Designing a nanobody against ComFB

The target was the competence protein ComFB from Alicyclobacillus, or possibly one domain of it. The binding site was a largely helical surface, mixing nonpolar side chains with polar and charged ones.

Target sequence: MPVHNVLETLVRTVLDEAFVKPSRLPCACPRCLDDIMALALSRLPPRYVATDAGTLYVKAAYMHPQLQLDVYQELLRAAEVVAAHPHHGPEAGAGTPDGQAAGDAAQSPDGSP

Starting nanobody: QVQLQESGGGLVQPGGSLRLSCTASESDYVIVNWGWYRQISGKERELVARINHFDGITDYSDSVKGRFTITRDNTKNTVYLQMNSLKRGDTAVYYCNAIIILRNRLENIWGQGTQVTVSS

Structure prediction before any mutation:
């Protein structure tokens, strides 16, 4: 019976909907996204479950708007860290997927003060 | 400014159908939840249906279960309410609601309301 952290699905969903789809990341390559996920999950209180019933219970408790804000804030912080230490900088930094790699970091993710 | 634009209200006979739409203006925010509320004359505003933006989980008041369906289209920042089998008791002003993240805070945003009248 695999133990897993229920927040992984929630955090991935928020990353996709709030950052990737609206093009609010300097780089959205799979490696940068994995780094953002790892950093954000490392800073959020994990909720490990081993059953489908446990998963549903945790998701119901964590579908609170305040939890969604907490997830968003940790993703924002993680995105800033990854943007400051890009994995693909040594490959000459060419071709960030969405063209927001550089000058807009201060404005995105705009839900942030 | 975040603004909600509602449409689709009107006059309909009992047993009829209407579809409400609500679109959020483009801006620097993240939608968390959508909701439809209504105010029946002489009563306080009450929840009709809500949907979570991220996971799509819905919640309906008992009075509309099986007759109303809430959906969202995240690519258009739009929420819908399909209202079937309308009854005279559904006559109300219907309000769109969004809970958003703006400037690192949760904000409640309301539309101006659209009238639905169920009458023969």
């Amino acid at each position: 019976m695999p133990v897993h952290n229920v927040l992984e699905t929630l955090v991935r969903t928020v990353l996709d909907e709030a950052f990737v789809k609206p093009s609010r990341l300097p780089c959205a390559c799979p490696r940068c996204l994995d780094d953002i996920m790892a950093l954000a999950l490392s800073r959020l209180p994990p909720r490990y479950v081993a059953t489908d019933a446990g998963t549903l219970y945790v998701k119901a408790a964590y579908m609170h708007p305040q939890l969604q804000l907490d997830v968003y804030q940790e993703l924002l912080r993680a995105a800033e860290v990854v943007a400051a230490h890009p994995h693909h900088g040594p490959e000459a930094g060419a071709g960030t997927p969405d063209g927001q790699a550089a000058g807009d970091a201060a404005q995105s993710p705009d839900g942030s003060p | 400014q975040v603004q909600l634009q509602e449409s689709g209200g009107g006059l309909v006979q009992p047993g009829g159908s209407l579809r409400l739409s609500c679109t959020a203006s483009e801006s620097d925010y993240v939608i968390v939840n959508w909701g439809w509320y209504r105010q029946i004359s002489g009563k306080e505003r009450e929840l009709v249906a809500r949907i979570n933006h991220f996971d799509g989980i819905t919640d309906y008041s008992d009075s509309v279960k099986g007759r109303f369906t809430i959906t969202r289209d995240n690519t258009k920042n739009t929420v819908y309410l399909q209202m079937n089998s309308l009854k005279r008791g559904d006559t109300a002003v219907y309000y769109c609601n969004a809970i958003i993240i703006l400037r690192n805070r949760l904000e409640n945003i309301w539309g101006q309301g659209t009238q639905v009248t169920v009458s023969s």

Residues are numbered sequentially along each chain, without an antibody numbering scheme. All structures and outcomes here came from computer prediction, and real binding may differ. Each trial made one replacement in the nanobody and compared the result with the incumbent, the best design up to that point.

Trial 1. Glutamate went in place of Ile99, a CDR3 residue that rested against the target's Pro65. The predicted effect was a looser hold on the target. The glutamate still reached Pro65, but a proline ring offers nothing to offset a charge, so the hydrocarbon side chain was probably the better partner.

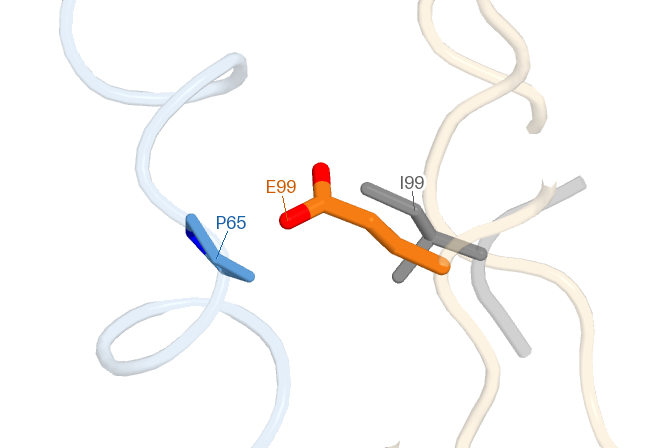
Glutamate in place of Ile99 beside target Pro65, with the old side chain gray, the new one orange and target residues blue. These views use one predicted model apiece and draw its polar contacts as dashes; the description keeps to bonds found in a majority of the models.

Trial 2. Tyrosine went in place of Phe54 in CDR2, whose ring lay against the target's Thr13, Val14, Glu17 and Gln68. Relative to the incumbent, this weakened the predicted association. Of those partners the tyrosine kept only Glu17, although binder Asn52 gained a hydrogen bond to target Gln68. The added hydroxyl may have kept the ring from settling into its partly nonpolar niche.

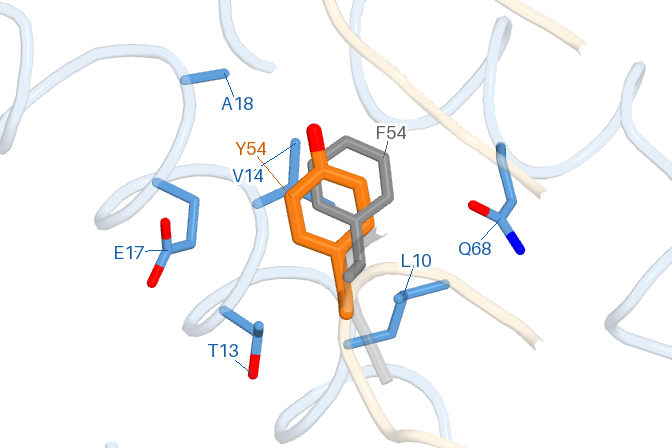
Tyrosine in place of Phe54, with target Thr13, Val14, Glu17 and Gln68.

Trial 3. Next came aspartate in place of the same Phe54, the ring nestled by target Val14 and Glu17. Predicted binding was much lower, and the variant could not be placed reliably on the target. Losing the ring while bringing a negative charge toward Glu17 was a plausible cause.

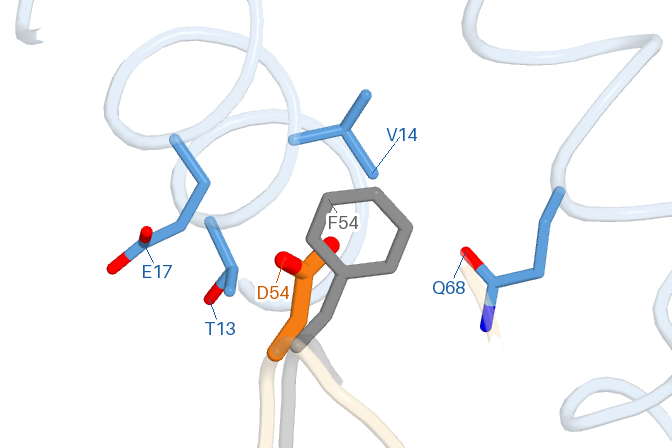
Aspartate in place of Phe54, laid onto the earlier design's pose, with target Thr13, Val14, Glu17 and Gln68.

Trial 4. Glutamate went in place of Asn104 in CDR3, which only grazed the target's Leu69 and Gln73. Variant and incumbent were predicted to bind about equally. The glutamate leaned against target Leu76, but this position seemed too peripheral for that to matter, and the incumbent stayed.

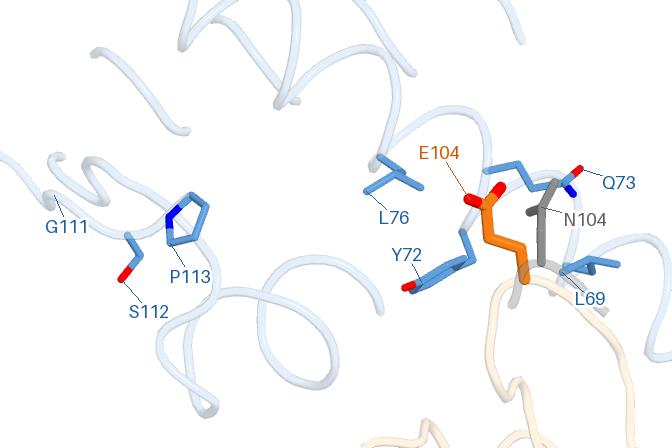
Glutamate in place of Asn104, with target Leu69, Tyr72, Gln73 and Leu76.

Trial 5. Methionine went in place of Leu106, a CDR3 residue in contact with the target's Pro65, Gln66 and Leu69. With it in place, modelled binding was far weaker than for the incumbent. No dependable pose emerged. Leucine's branched shape may have fitted better than a flexible chain, but the contacts did not explain so large a loss from so mild a replacement.

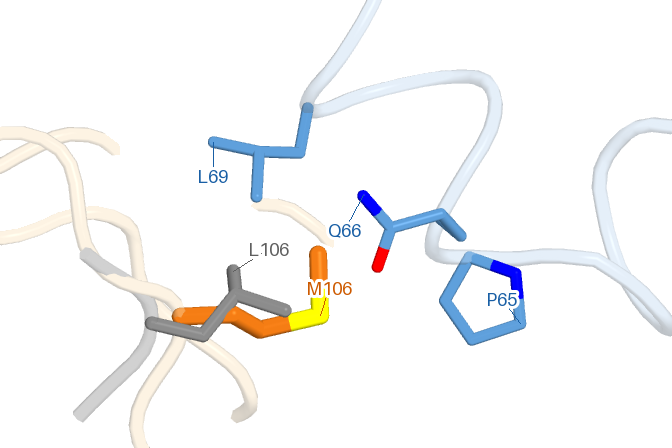
Methionine in place of Leu106, with target Pro65, Gln66 and Leu69.

Trial 6. The replacement was glutamine in place of Asn33 in CDR1, which just brushed the target's Pro65. The predicted hold became tighter, and this variant became the incumbent. Glutamine formed a hydrogen bond to the backbone of target Met63. Its extra methylene group apparently let it span a gap that asparagine could not.

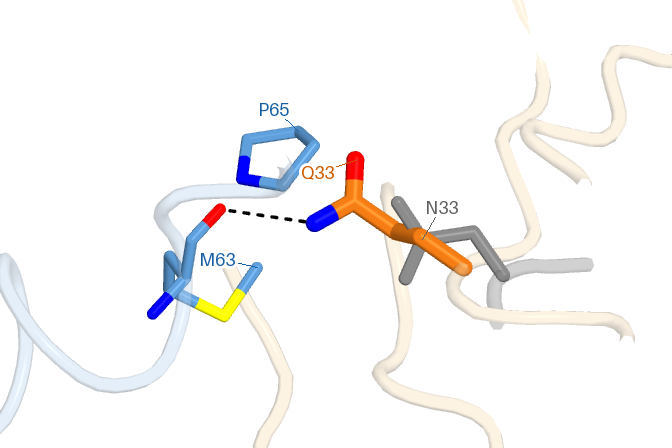
Glutamine in place of Asn33, with target Met63 and Pro65.

Trial 7. Isoleucine went in place of the new Gln33, which bonded to the target's Met63 backbone. This left the predicted association essentially unaltered, and glutamine was retained. Isoleucine made nonpolar contact with target Met63 and Pro65, while binder Asp55 met target Tyr62 and binder Ile57 lost touch with Met63. Close packing could apparently stand in for the hydrogen bond.

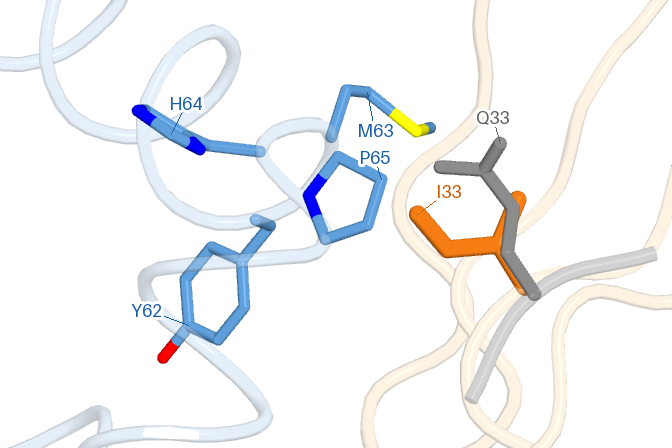
Isoleucine in place of Gln33, with target Tyr62, Met63 and Pro65.

Trial 8. Tyrosine went in place of Asn52 in CDR2, which hydrogen-bonded to the backbone of target Tyr62 and touched Met63. Computed binding was lower. The tyrosine still touched Met63, but the bond to Tyr62 disappeared, as did the one from binder Gln33 to Met63. The bulky ring probably disturbed the close approach those bonds needed.

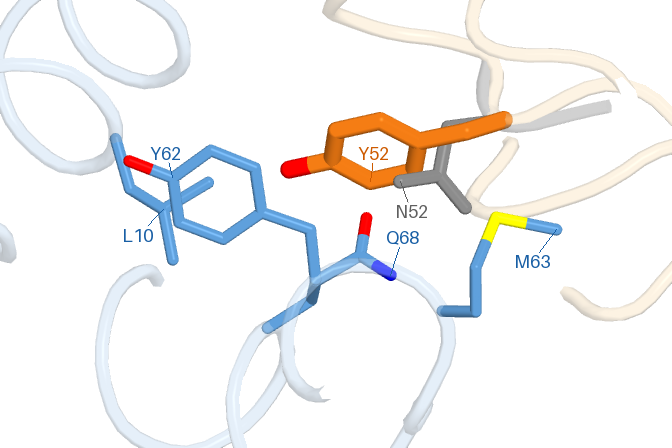
Tyrosine in place of Asn52, with target Tyr62, Met63 and Gln68.

Trial 9. Glutamate in place of Ile99 was tried again, now alongside Gln33, with the isoleucine still lying against target Pro65. The variant was predicted to bind far more weakly than the incumbent. Its position on the target was uncertain. Both attempts suggested that a carboxylate was unwelcome beside Pro65, though the contacts did not show why the penalty grew.

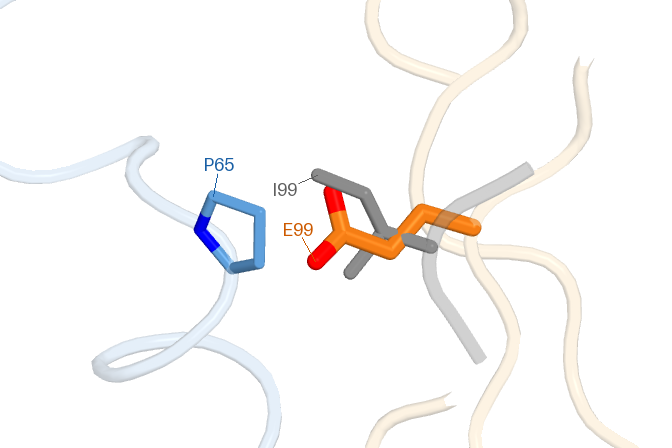
Glutamate in place of Ile99 in the Gln33 design, with target Pro65.

Trial 10. Glutamate went in place of Leu106, which at this stage touched the target's Pro65 and Leu69. With this replacement, expected binding was weaker than for the incumbent. The glutamate kept Leu69 but lost Pro65. Elsewhere, binder Asp55 gained a hydrogen bond to target Gln68, and binder Asp59 reached target Met63. Given that methionine had also fared poorly, leucine's shape probably mattered as well as its nonpolar character.

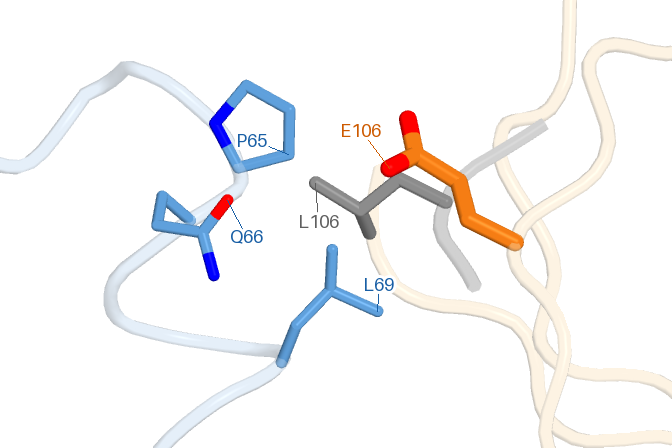
Glutamate in place of Leu106, with target Pro65, Gln66 and Leu69.

Trial 11. The replacement was tyrosine in place of Ile57, a CDR2 residue touching the target's Lys59, Tyr62 and Met63. The modelled hold became much tighter, making this the new incumbent. Tyrosine lay across target Lys59, Ala60 and Met63. Binder Gln33 also pressed against Met63, and framework Asn74 regained a hydrogen bond to target Glu17 seen in the starting design. The broad ring probably covered this stretch of helix better and helped seat the rest of the nanobody.

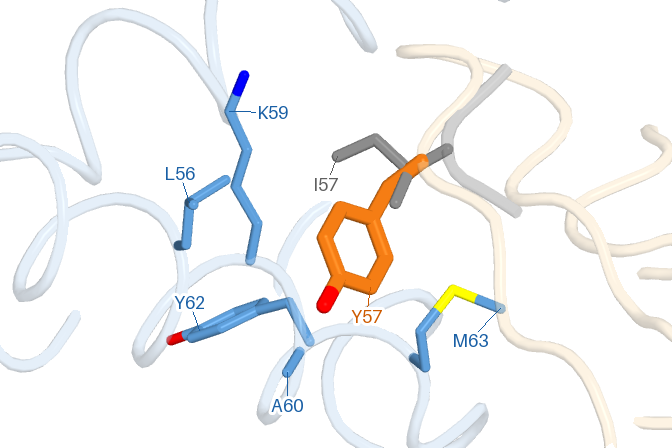
Tyrosine in place of Ile57, with target Lys59, Ala60, Tyr62 and Met63.

Trial 12. Tyrosine went in place of Val30 in CDR1, which sat against the target's Ala18 and Tyr72. This greatly weakened the predicted association. The new ring left Tyr72 and lay against target Val14, Glu17 and Ala18. Binder Phe54 lost Val14 and Glu17, and binder Asn74 lost its bond to Glu17. Despite new contacts from binder Val32 and Asn52, the larger side chain seemed to have crowded Phe54 out of its niche.

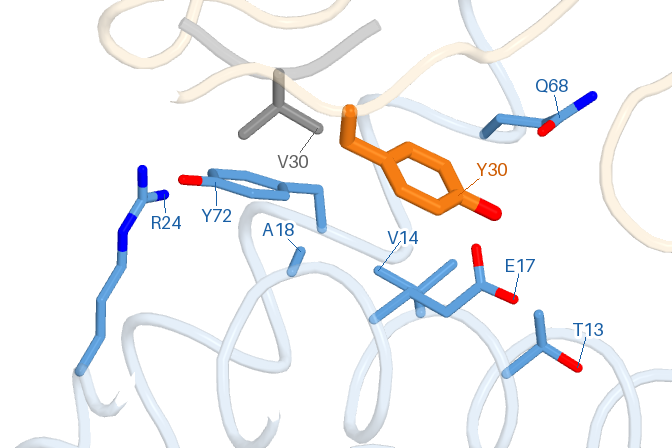
Tyrosine in place of Val30, with target Val14, Glu17, Ala18 and Tyr72.

Trial 13. Tyrosine went in place of Arg50 in CDR2, which lay alongside the target's Met63. Predicted binding was much lower. The tyrosine found no lasting contact with the target, although binder Asn52 picked up Met63. Arginine's long, flexible chain could probably reach the methionine in a way that a rigid ring could not.

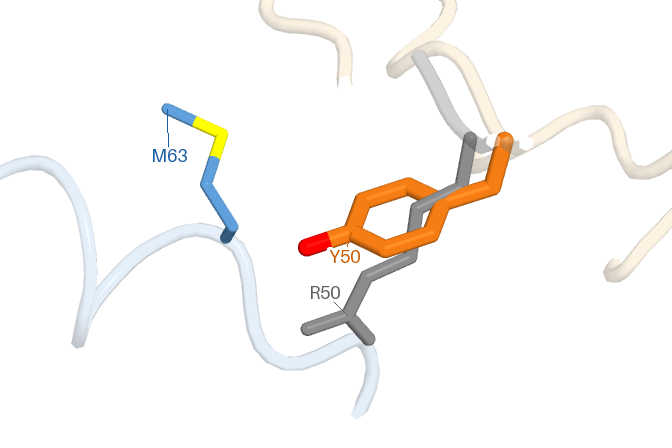
Tyrosine in place of Arg50, with target Met63.

Trial 14. Arginine went in place of Asn104, which by now touched and hydrogen-bonded to the target's Gln73. The two designs were predicted to bind about the same, so asparagine stayed. Arginine formed a salt bridge with target Glu80 instead. Such pairs often add little when exposed to water, and the tolerance of either charge suggested a forgiving position at the rim.

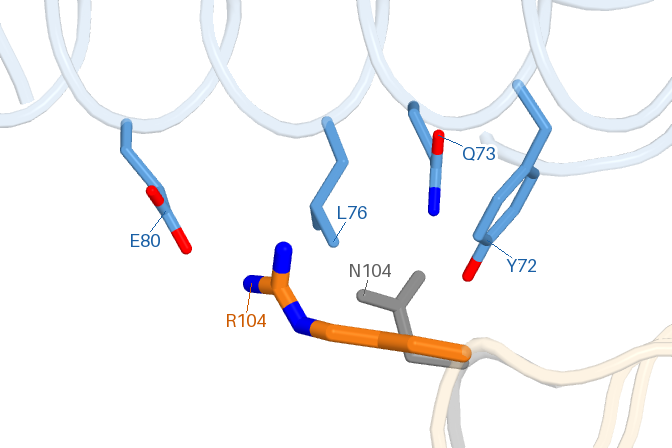
Arginine in place of Asn104, with target Gln73, Leu76 and Glu80.

Trial 15. Arginine went in place of Gln33, which both touched the target's Met63 and bonded to its backbone. With arginine there, computed binding was far weaker than for the incumbent. Both interactions survived, while binder Asn74 lost its bond to target Glu17. The local contacts did not explain the drop. Since glutamine and isoleucine were both accepted, the extra length or charge may have been responsible.

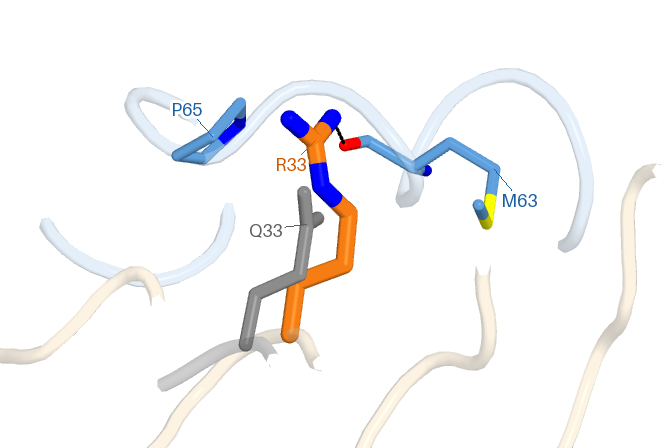
Arginine in place of Gln33, with target Met63 and Pro65.

Trial 16. The replacement was valine in place of Ile51, a CDR2 residue that scarcely reached the target's Met63. The predicted hold was neither tighter nor looser, and isoleucine was kept. Valine was just as marginal to the interface, so trimming the side chain presumably cost little.

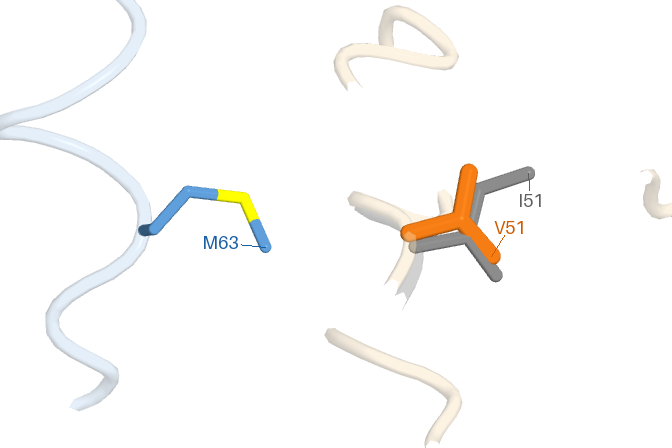
Valine in place of Ile51, with target Met63.

Trial 17. Proline went in place of Tyr57, which covered the target's Lys59, Ala60 and Met63. This sharply weakened the modelled association. Proline kept Lys59 and Met63 but missed Ala60, and binder Gln33 no longer pressed against Met63. A new hydrogen bond from binder Asn52 to the target's Tyr62 backbone and a salt bridge from binder Asp55 to Lys59 did not compensate. Like isoleucine, proline probably offered too little surface, and it may also have constrained the backbone.

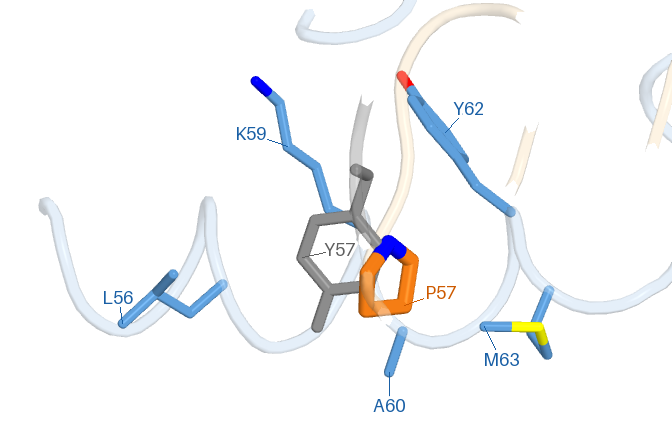
Proline in place of Tyr57, with target Lys59, Ala60 and Met63.

Trial 18. Lysine went in place of Val30, the neighbor of target Ala18 and Tyr72. Expected binding was much lower. Lysine kept Tyr72 but brought its positive charge close to target Arg24. Binder Asn52 and Phe54 gained contacts, while binder Gln33, Tyr57 and Asn74 lost some. Repulsion probably contributed, and together with the tyrosine result this pointed to a spot suited to a small nonpolar residue.

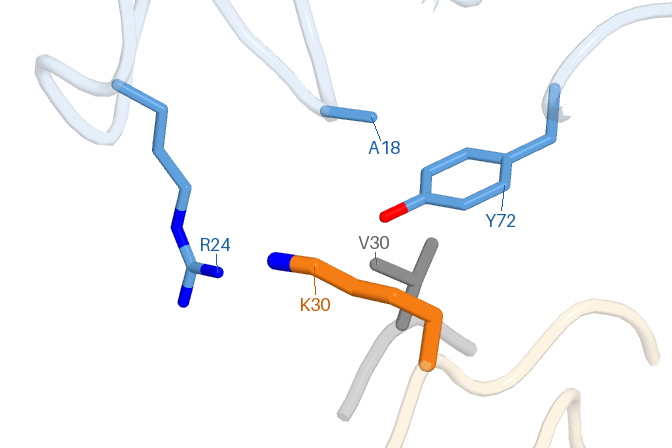
Lysine in place of Val30, with target Ala18, Arg24 and Tyr72.

The best design overall came from trial 11 and carried glutamine in place of Asn33 and tyrosine in place of Ile57. It was predicted to bind far better than the starting nanobody, with a confidently modelled interface.

Final nanobody: QVQLQESGGGLVQPGGSLRLSCTASESDYVIVQWGWYRQISGKERELVARINHFDGYTDYSDSVKGRFTITRDNTKNTVYLQMNSLKRGDTAVYYCNAIIILRNRLENIWGQGTQVTVSS

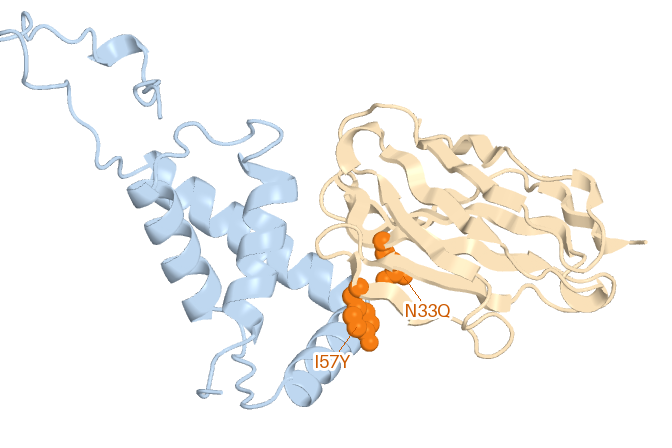
The final complex, with the target pale blue, the binder pale orange and the side chains that differ from the start as orange spheres.

The predictions favored a binder that gathered around the target's Met63, with a broad tyrosine ring at position 57, Arg50 alongside, a compact Asn52, and an uncharged glutamine or isoleucine at 33. Nonpolar side chains carried much of the remaining interface: Phe54 by target Thr13, Val14, Glu17 and Gln68, a small Val30 by target Ala18 and Tyr72, and the branched Ile99 and Leu106 over target Pro65. Binder Ile101 against target Leu69 and Tyr72, the salt bridge from binder Asp28 to target Arg24, and the bond from binder Asn74 to target Glu17 were present but never tested directly.

Positions 51 and 104 tolerated the replacements tried. The predictions argued against introducing charge at 30, 33, 54, 99 or 106, tyrosine at 30, 50 or 52, and proline at 57. At 54 and 106, even close chemical relatives of the original residues were disfavored.